Mutating a minibinder against an HTH luxR-type domain-containing protein

The target was an HTH luxR-type domain-containing protein from an unclassified Sporosarcina.

Target sequence: MTEKQIEELLKDYHWMVNSVRVMRENLQDVGGKLTAQYGIEAAMPKAQGGSSDPVYTEVVRRSKHFKTIEGYENKIKLIQEYIHIIQDTREKEVLHWILEGKGYSWIARHMGLSHTHIKRFFSSIAKKISKDVQDVQNVQKCI

Starting binder sequence: SEEKKAIKELEKLMNELDNAMKNPPSKKELKKKLKKIKKAADKLAKSAGSSGGKSEIALLLLKVDHKLERLDDRD

Predicted starting complex, target first:
């Protein structure tokens, strides 16, 4: 993954976490009775029923949510695996607030630094994570 | 139906926003557009009858709030 890709991933972290929460809460509220019916087999081709079937329509909707949740959770896990490489105290604080969904201006005011300083700290964080992710990916390709 | 038309209107507004981001107007103009979309989505959330529709509106509102928060990151 490139530095730019890591930057976008980190900026989206808070939104992905909240989106997963909303989607899982919706599944829990509706699916208390449906969860037993929609196990592993619910993710499979009962979707061959017609689009007018209320049960089929709900299965398709939930299957799309599970796919989206899985995608977001995989990205969240990736971030969580790599954030520990950031050791600098100020970089840790910047990263913390980015993962809490704060923008550069808010972080700058909170830390008593300029917007430009926060942007530079964030770019440094993303570069370090990108390099470490690339090193793991290169080892996996050799194996 | 009225719900279907309102969802289409919100999708149209979001598409207009995405196109505007290619040649971005000022932060003030983007904030105004996002607040307009948020107001329309809040209205729709009050009238939504289906659980699936309520979930989609909630996810749209999260996306709008995310974009509003990220306006700080632009120079």
């Amino acid at each position: 993954m490139t530095e730019k890709q890591i930057e976008e991933l980190l900026k989206d972290y808070h939104w992905m976490v909240n989106s997963v929460r909303v989607m899982r809460e919706n599944l829990q509220d509706v699916g208390g009775k449906l969860t037993a019916q929609y196990g592993i087999e619910a993710a499979m081709p009962k979707a061959q029923g017609g689009s007018s079937d209320p049960v089929y329509t709900e299965v398709v909707r939930r299957s799309k949510h599970f796919k989206t949740i899985e995608g977001y959770e995989n990205k969240i896990k990736l971030i969580q695996e790599y954030i520990h490489i950031i050791q600098d105290t100020r970089e840790k604080e910047v990263l913390h607030w980015i993962l809490e969904g704060k923008g550069y201006s808010w972080i700058a005011r909170h830390m008593g630094l300029s917007h430009t300083h926060i942007k530079r700290f964030f770019s440094s964080i993303a570069k370090k994570i990108s390099k470490d992710v690339q090193d793991v990916q290169n080892v996996q390709k050799c194996i | 139906s009225e719900e279907k038309k309102a969802i289409k209107e919100l999708e149209k507004l979001m598409n207009e926003l995405d196109n505007a981001m290619k040649n971005p107007p000022s932060k003030k103009e983007l904030k105004k557009k996002l607040k307009k979309i948020k107001k329309a989505a809040d209205k729709l959330a009050k009238s939504a009858g289906s659980s699936g529709g309520k979930s989609e509106i909630a996810l749209l509102l999260l996306k709008v709030d995310h974009k509003l928060e990220r306006l700080d990151d632009r120079d």

All structures and effects described here were computed, not measured, and real binding may differ.

Step 1 made three mutations in the binder's third helix: leucine 59 to methionine, leucine 62 to phenylalanine and glutamate 69 to methionine. Leu59 had rested on the target's Ser19, Val22 and Met23, and Leu62 on its Asn18 and Val22, while Glu69 had hydrogen-bonded to its Gly103 backbone. The mutations left a weaker predicted binder. The variant could not be placed reliably on the target, and no single change could be blamed.

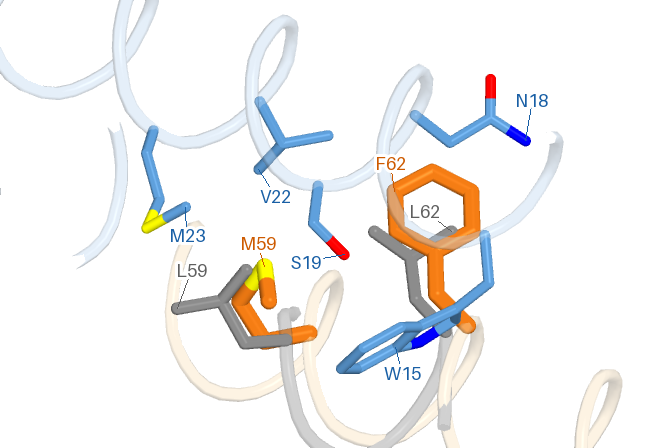
Leucine 59 to methionine and leucine 62 to phenylalanine near the target's Asn18, Ser19, Val22 and Met23, with old side chains gray, new ones orange and target residues blue. Throughout, dashed lines are the polar contacts of just the one model drawn; some don't hold up in repeat predictions, and the text doesn't count them.

Step 2 changed histidine 66 to asparagine, also in the third helix. The histidine had hydrogen-bonded to the target's Asp12 and lain against its Trp15. The modelled grip on the target loosened, and the pose became uncertain. Asparagine is shorter and has no ring, so it may have served those partners less well in this parent.

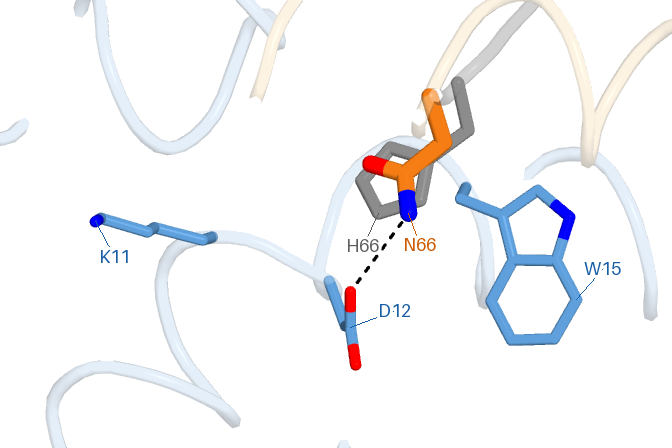
Histidine 66 to asparagine, with the target's Lys11, Asp12 and Trp15.

Step 3 combined glycine 52 to glutamine, leucine 62 to isoleucine and histidine 66 to phenylalanine. Gly52 had no lasting contact, Leu62 had touched the target's Asn18 and Val22, and His66 its Asp12 and Trp15. Predicted binding showed a large loss relative to the parent, with no dependable pose. Phenylalanine kept a ring but could not hydrogen-bond, one possible cause among the three changes.

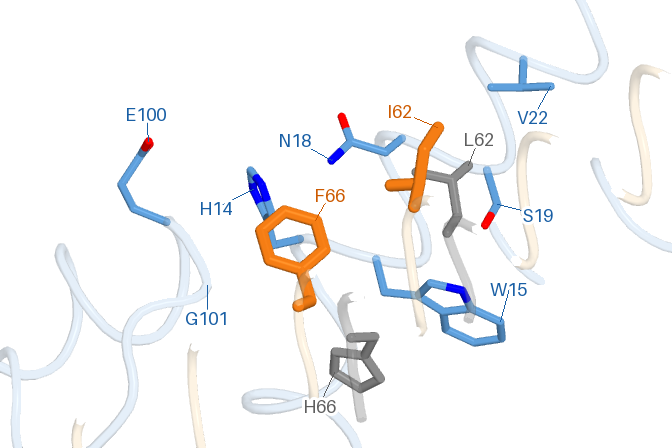
Leucine 62 to isoleucine and histidine 66 to phenylalanine, overlaid on the parent's pose, near the target's Trp15, Asn18, Ser19 and Val22.

Step 4 changed only leucine 62 to lysine, at the contact with the target's Asn18 and Val22. After this mutation, expected affinity fell far below the parent's. No clear binding arrangement emerged. Burying a charge is costly without an opposite charge nearby, and these neutral partners probably offered little compensation.

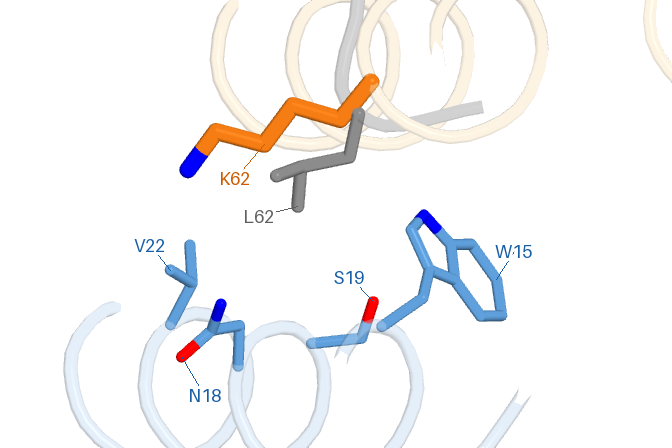
Leucine 62 to lysine, with the target's Trp15, Asn18, Ser19 and Val22.

Step 5 took leucine 59 to methionine by itself, where the leucine had met the target's Ser19, Val22 and Met23. The modelled complex was likely looser than with the parent, and its geometry was unresolved. Methionine is also hydrophobic, so its greater length and flexibility were the more plausible drawbacks.

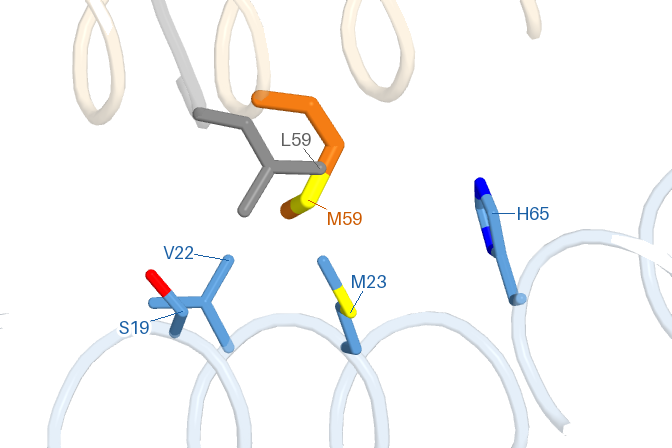
Leucine 59 to methionine, with the target's Ser19, Val22, Met23 and His65.

Step 6 changed histidine 66 to leucine, replacing the ring that had engaged the target's Asp12 and Trp15. This left a much weaker predicted binder with no settled position on the target. Leucine fared worse than asparagine had, which suggested that the site needed a hydrogen-bonding group as well as something to cover the tryptophan.

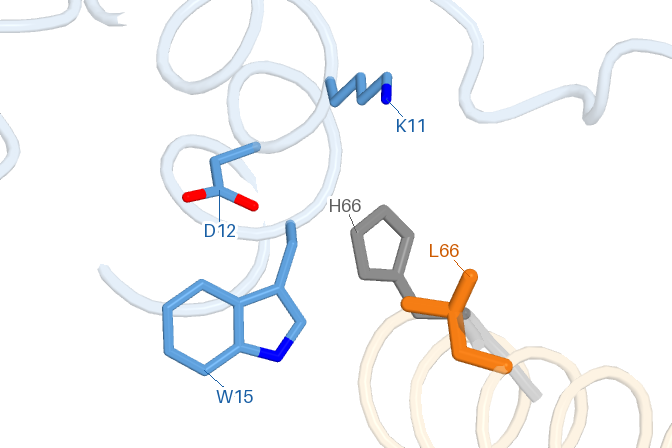
Histidine 66 to leucine, with the target's Lys11, Asp12 and Trp15.

Step 7 changed leucine 59 to serine, again facing the target's Ser19, Val22 and Met23. The variant's predicted grip loosened, and its contacts could not be assigned with confidence. A small polar side chain probably offered too little nonpolar surface to the valine and methionine.

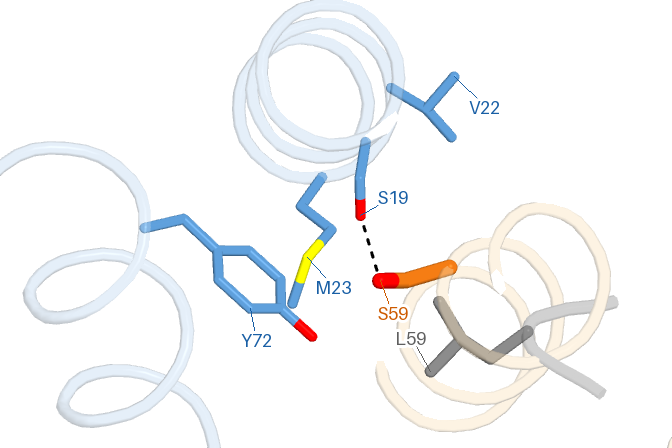
Leucine 59 to serine, with the target's Ser19, Val22, Met23 and Tyr72.

Step 8 changed arginine 70 to lysine, late in the third helix. The arginine had hydrogen-bonded to the backbone of Gly101 and Lys102 in a target loop. Computed binding showed a loss relative to the parent, and the pose was doubtful. Lysine preserved the charge, but its amine probably could not bridge backbone carbonyls as arginine's broad guanidinium group can.

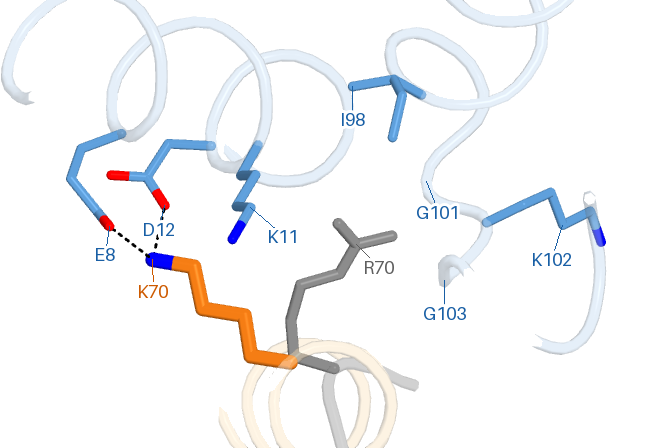
Arginine 70 to lysine, with the target's Lys11, Ile98, Gly101, Lys102 and Gly103.

Step 9 combined lysine 33 to glutamate and alanine 45 to lysine, both in the binder's second helix, with histidine 66 to asparagine. Only His66 had steady target contacts, with Asp12 and Trp15. After these mutations, predicted affinity rose, and the variant became the parent.

Asn66 lay against the target's Trp15 and hydrogen-bonded to its Lys11 backbone. The binder's Lys63 also reached that tryptophan, and its Arg70 gained bonds to the target backbone at Lys11 and Ile98, while its Asp72 stopped resting on the target's Ser105. The new Glu33 and Lys45 made no steady contact. Since asparagine alone had been unfavorable in step 2, one or both probably helped indirectly, perhaps through the binder's fold or charge distribution.

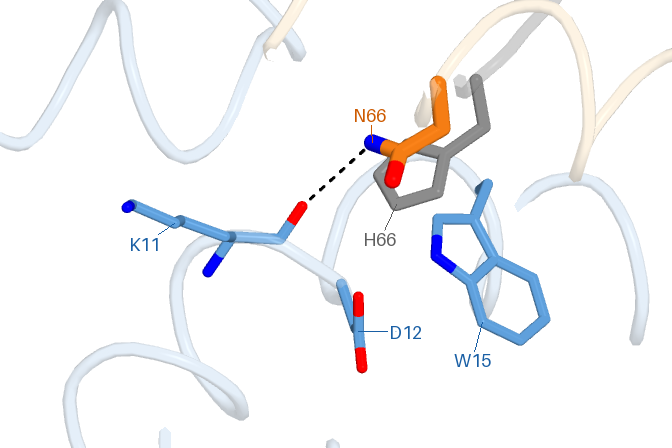
Histidine 66 to asparagine, with the target's Lys11, Asp12 and Trp15.

Step 10 changed glutamate 56 to glutamine and aspartate 72 to glutamate in the third helix, and aspartate 75 to threonine in the tail. Glu56 had formed a salt bridge with the target's Arg61 and a hydrogen bond with its His65. The backbone of Asp72 had bonded to the target's His115, and Asp75 had paired with its Lys119. The modelled complex was likely much looser than with the parent, and no trustworthy pose was found. Removing acids that faced basic residues was a plausible cause, though the effects were not separated.

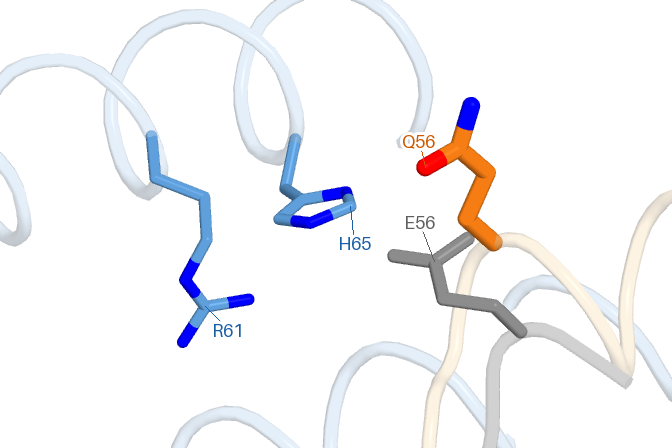
Glutamate 56 to glutamine, with the target's Arg61 and His65.

Step 11 changed aspartate 73 to glutamate at the end of the third helix. The aspartate had touched the target's Lys11, Gly103 and Tyr104, making a salt bridge with the lysine and a hydrogen bond to the tyrosine's backbone. The mutation left a far weaker predicted binder that could not be positioned with certainty. With the charge unchanged, the extra methylene probably pushed the carboxylate out of register.

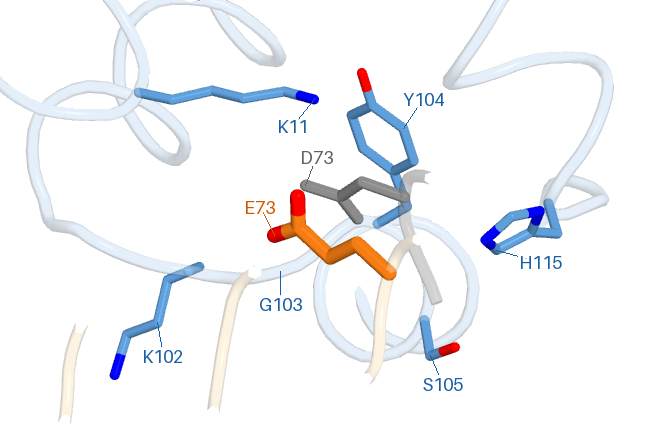
Aspartate 73 to glutamate, with the target's Lys11, Gly103, Tyr104 and Ser105.

Step 12 changed glutamate 69 to serine. The glutamate had lain along the target's Lys102 and Gly103, hydrogen-bonding to the glycine's backbone. The computed grip loosened, and the binding mode was unclear. Serine was probably too short to reach the loop.

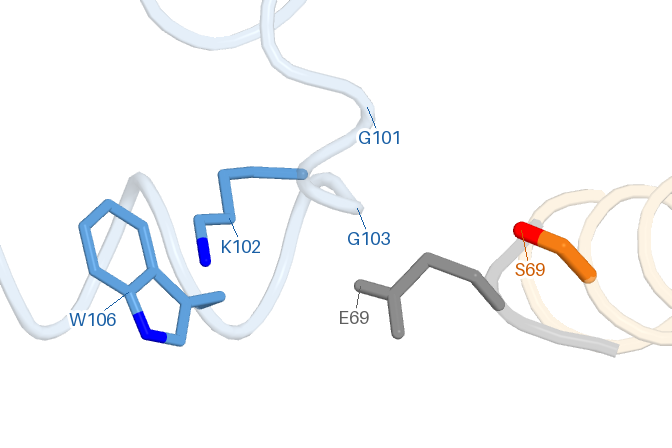
Glutamate 69 to serine, with the target's Gly101, Lys102, Gly103 and Trp106.

Step 13 changed leucine 62 to glycine. In this parent the leucine had sat against the target's Asn18 and Ser19. Predicted binding suffered a large loss, and no reliable pose remained. Glycine removed the side chain and tends to destabilize helices, and either effect could have mattered.

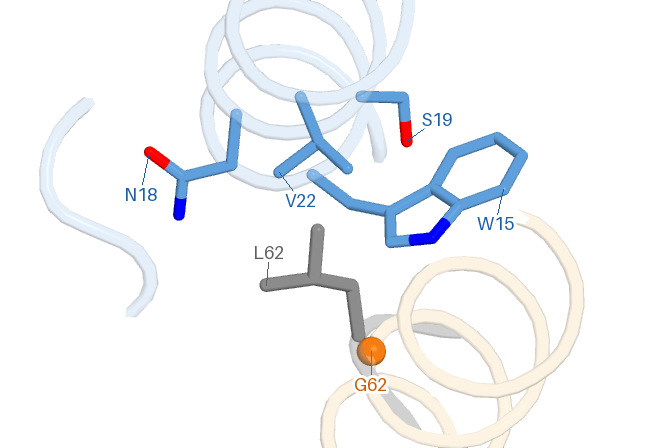
Leucine 62 to glycine, with the target's Trp15, Asn18, Ser19 and Val22.

Step 14 changed glutamate 56 to aspartate, shortening the acid that had bonded to the target's Arg61 and His65. After the mutation, expected affinity exceeded the parent's, and the variant was carried forward. Asp56 only grazed the target's His65, while the binder's Ser51 gained a hydrogen bond to the target's Asn26. The shorter side chain may have let this end of the helix settle differently, but its own contacts did not explain the gain.

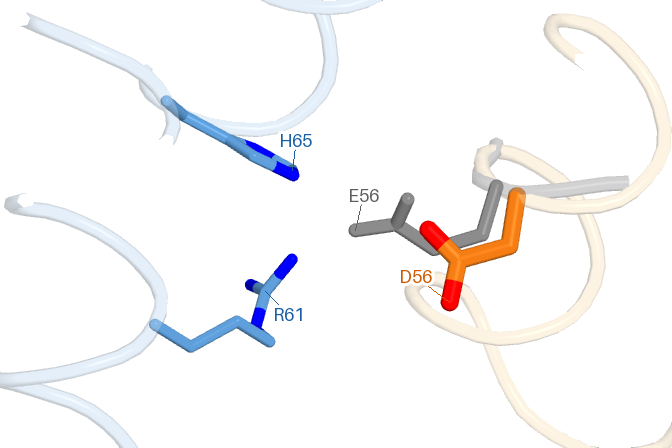
Glutamate 56 to aspartate, with the target's Arg61 and His65.

Step 15 changed serine 50 to glutamine, in the loop before the third helix, along with serine 51 to lysine and serine 55 to valine within that helix. Ser50 had no regular partner, Ser51 had hydrogen-bonded to the target's Asn26, and Ser55 had rested on the same residue. The modelled complex was likely tighter than with the parent, and all three mutations were kept.

Val55 touched the target's Asn26 and His65, and the binder's Asp72 gained a hydrogen bond to the target's Ser105. Gln50 made no steady contact, and Lys51 sat near the target's Lys33, a like charge. Valine's added nonpolar surface may have helped, but it was not tested alone.

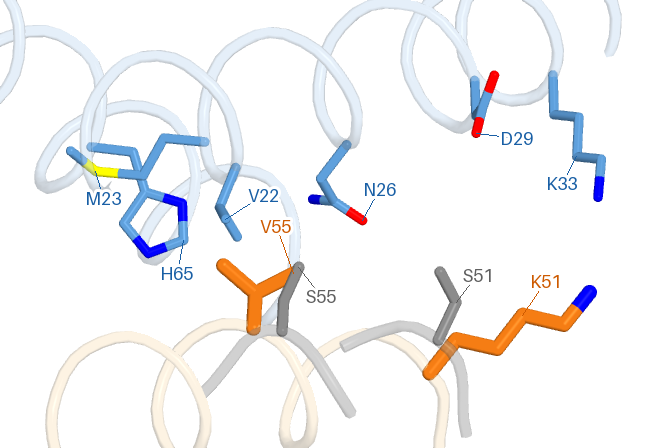
Serine 55 to valine and serine 51 to lysine, with the target's Asn26, Asp29, Lys33 and His65.

Step 16 changed aspartate 73 to asparagine. The aspartate had nestled against the target's Gly103 and Tyr104 and bonded to the latter's backbone. This left a much weaker predicted binder with an ill-defined pose. Asparagine has nearly the same shape but no charge, so together with step 11 the result suggested that both charge and length mattered.

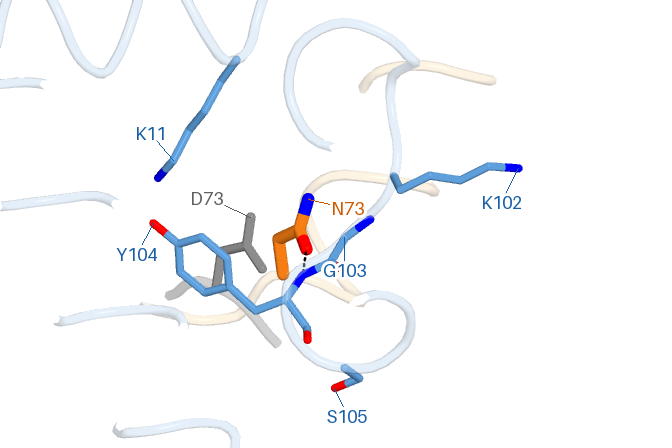
Aspartate 73 to asparagine, with the target's Lys11, Gly103, Tyr104 and Ser105.

Step 17 combined leucine 62 to valine, asparagine 66 to valine and lysine 67 to proline. Leu62 had touched the target's Asn18 and Ser19, Asn66 had engaged its Trp15 and Lys11 backbone, and Lys67 had no persistent contact. The predicted grip loosened greatly, and no convincing pose appeared. Proline could have disrupted the helix, and valine at 66 could not keep the side-chain hydrogen bond, but neither effect was isolated.

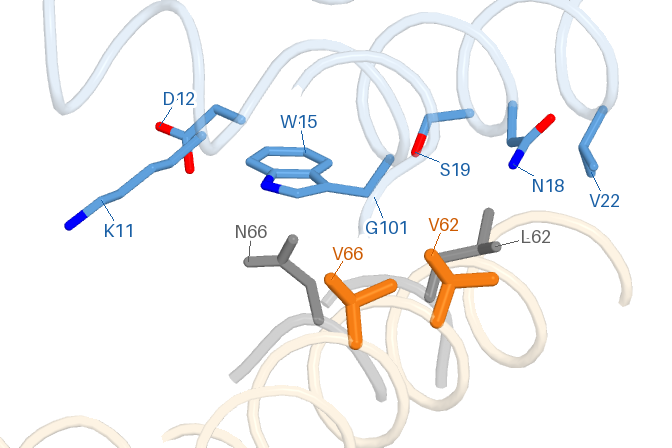
Leucine 62 to valine and asparagine 66 to valine, overlaid on the parent's pose, near the target's Lys11, Trp15, Asn18 and Ser19.

Step 18 changed valine 55 to lysine, alanine 58 to serine and glutamate 69 to glutamine, all in the third helix. Val55 had met the target's Asn26 and His65, Ala58 had brushed its Val22, and Glu69 had engaged its Lys102 and Gly103. Computed binding showed a large loss relative to the parent.

Lys55 still touched the target's Asn26 and formed a salt bridge with its Asp29, Ser58 had no steady contact, and Gln69 bonded to the target backbone at Gly101 and Gly103. The binder's Arg70 paired with the target's Asp12 but lost its bonds to the backbone of Lys11 and Ile98, and the binder's Asp56 lost a hydrogen bond to the target's His65. The new charge pairs apparently did not make up for what was displaced.

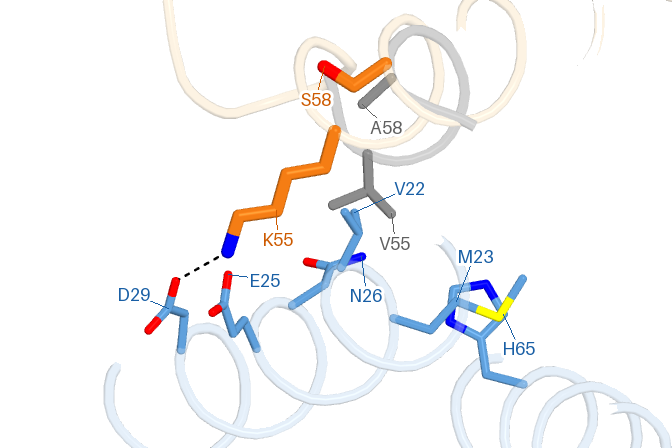
Valine 55 to lysine and alanine 58 to serine, with the target's Val22, Asn26, Asp29 and His65.

Step 19 changed leucine 59 to valine, where the leucine had rested on the target's Ser19 and Met23. After this mutation, predicted affinity rose above the parent's, and the valine was kept. It touched the same residues. Elsewhere, the binder's Val55, Asp56 and Glu69 lost, respectively, packing on the target's His65, a salt bridge with its Arg61 and packing on its Gly103, so the contacts did not account for the gain. A compact hydrophobic side chain may have fitted best, consistent with the methionine and serine results in the starting design.

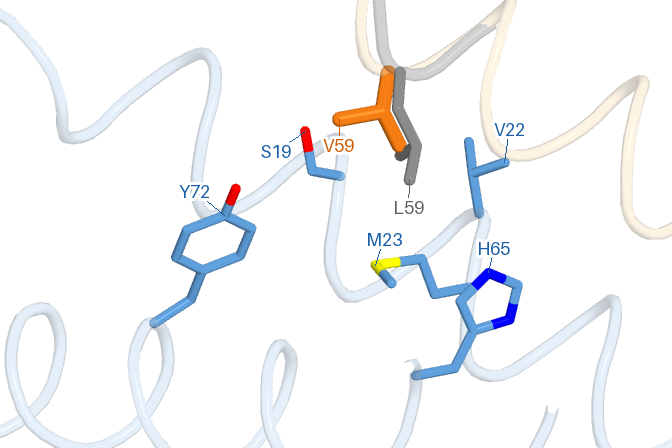
Leucine 59 to valine, with the target's Ser19, Val22, Met23 and His65.

The step 19 variant was the best overall, with a confidently modelled interface and far stronger predicted binding than the start. It carried Glu33, Lys45, Gln50, Lys51, Val55, Asp56, Val59 and Asn66. In this complex its Lys51 paired with the target's Asp29, and its Lys67 with the target's Asp12.

Final binder sequence: SEEKKAIKELEKLMNELDNAMKNPPSKKELKKELKKIKKAADKLKKSAGQKGGKVDIAVLLLKVDNKLERLDDRD

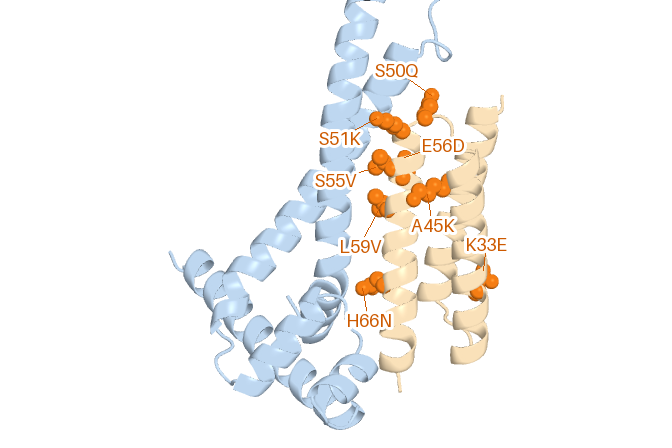
The whole final complex, with the target pale blue, the binder pale orange and side chains that differ from the start as orange spheres.

The predictions favored a binder that laid one helix across the target, with modest hydrophobic side chains along one stretch: valines at 55 and 59 over the target's Ser19, Val22, Met23 and Asn26, and leucine at 62 against its Asn18 and Ser19. Beside these, they favored aspartate at 56 near the target's His65. The target's Trp15 was covered by the binder's Lys63 and a polar residue at 66, where asparagine was favored only alongside the second-helix mutations.

Toward the end of the helix, the predictions favored precise polar contacts with the target's backbone: a long glutamate at 69 for Gly103, arginine at 70 for Lys11, Ile98 and Lys102, and a short, charged aspartate at 73 for Tyr104, which also paired with the Lys11 side chain. The binder's Asp72 and Asp75 extended the interface to the target's Ser105, His115 and Lys119, though neither was tested alone.

The predictions disfavored methionine or serine at binder position 59, lysine or glycine at 62, leucine at 66, serine at 69, and even the conservative swaps to lysine at 70 and glutamate or asparagine at 73. Side-chain length and shape appeared to matter as much as charge, and new salt bridges were no assurance of stronger predicted binding.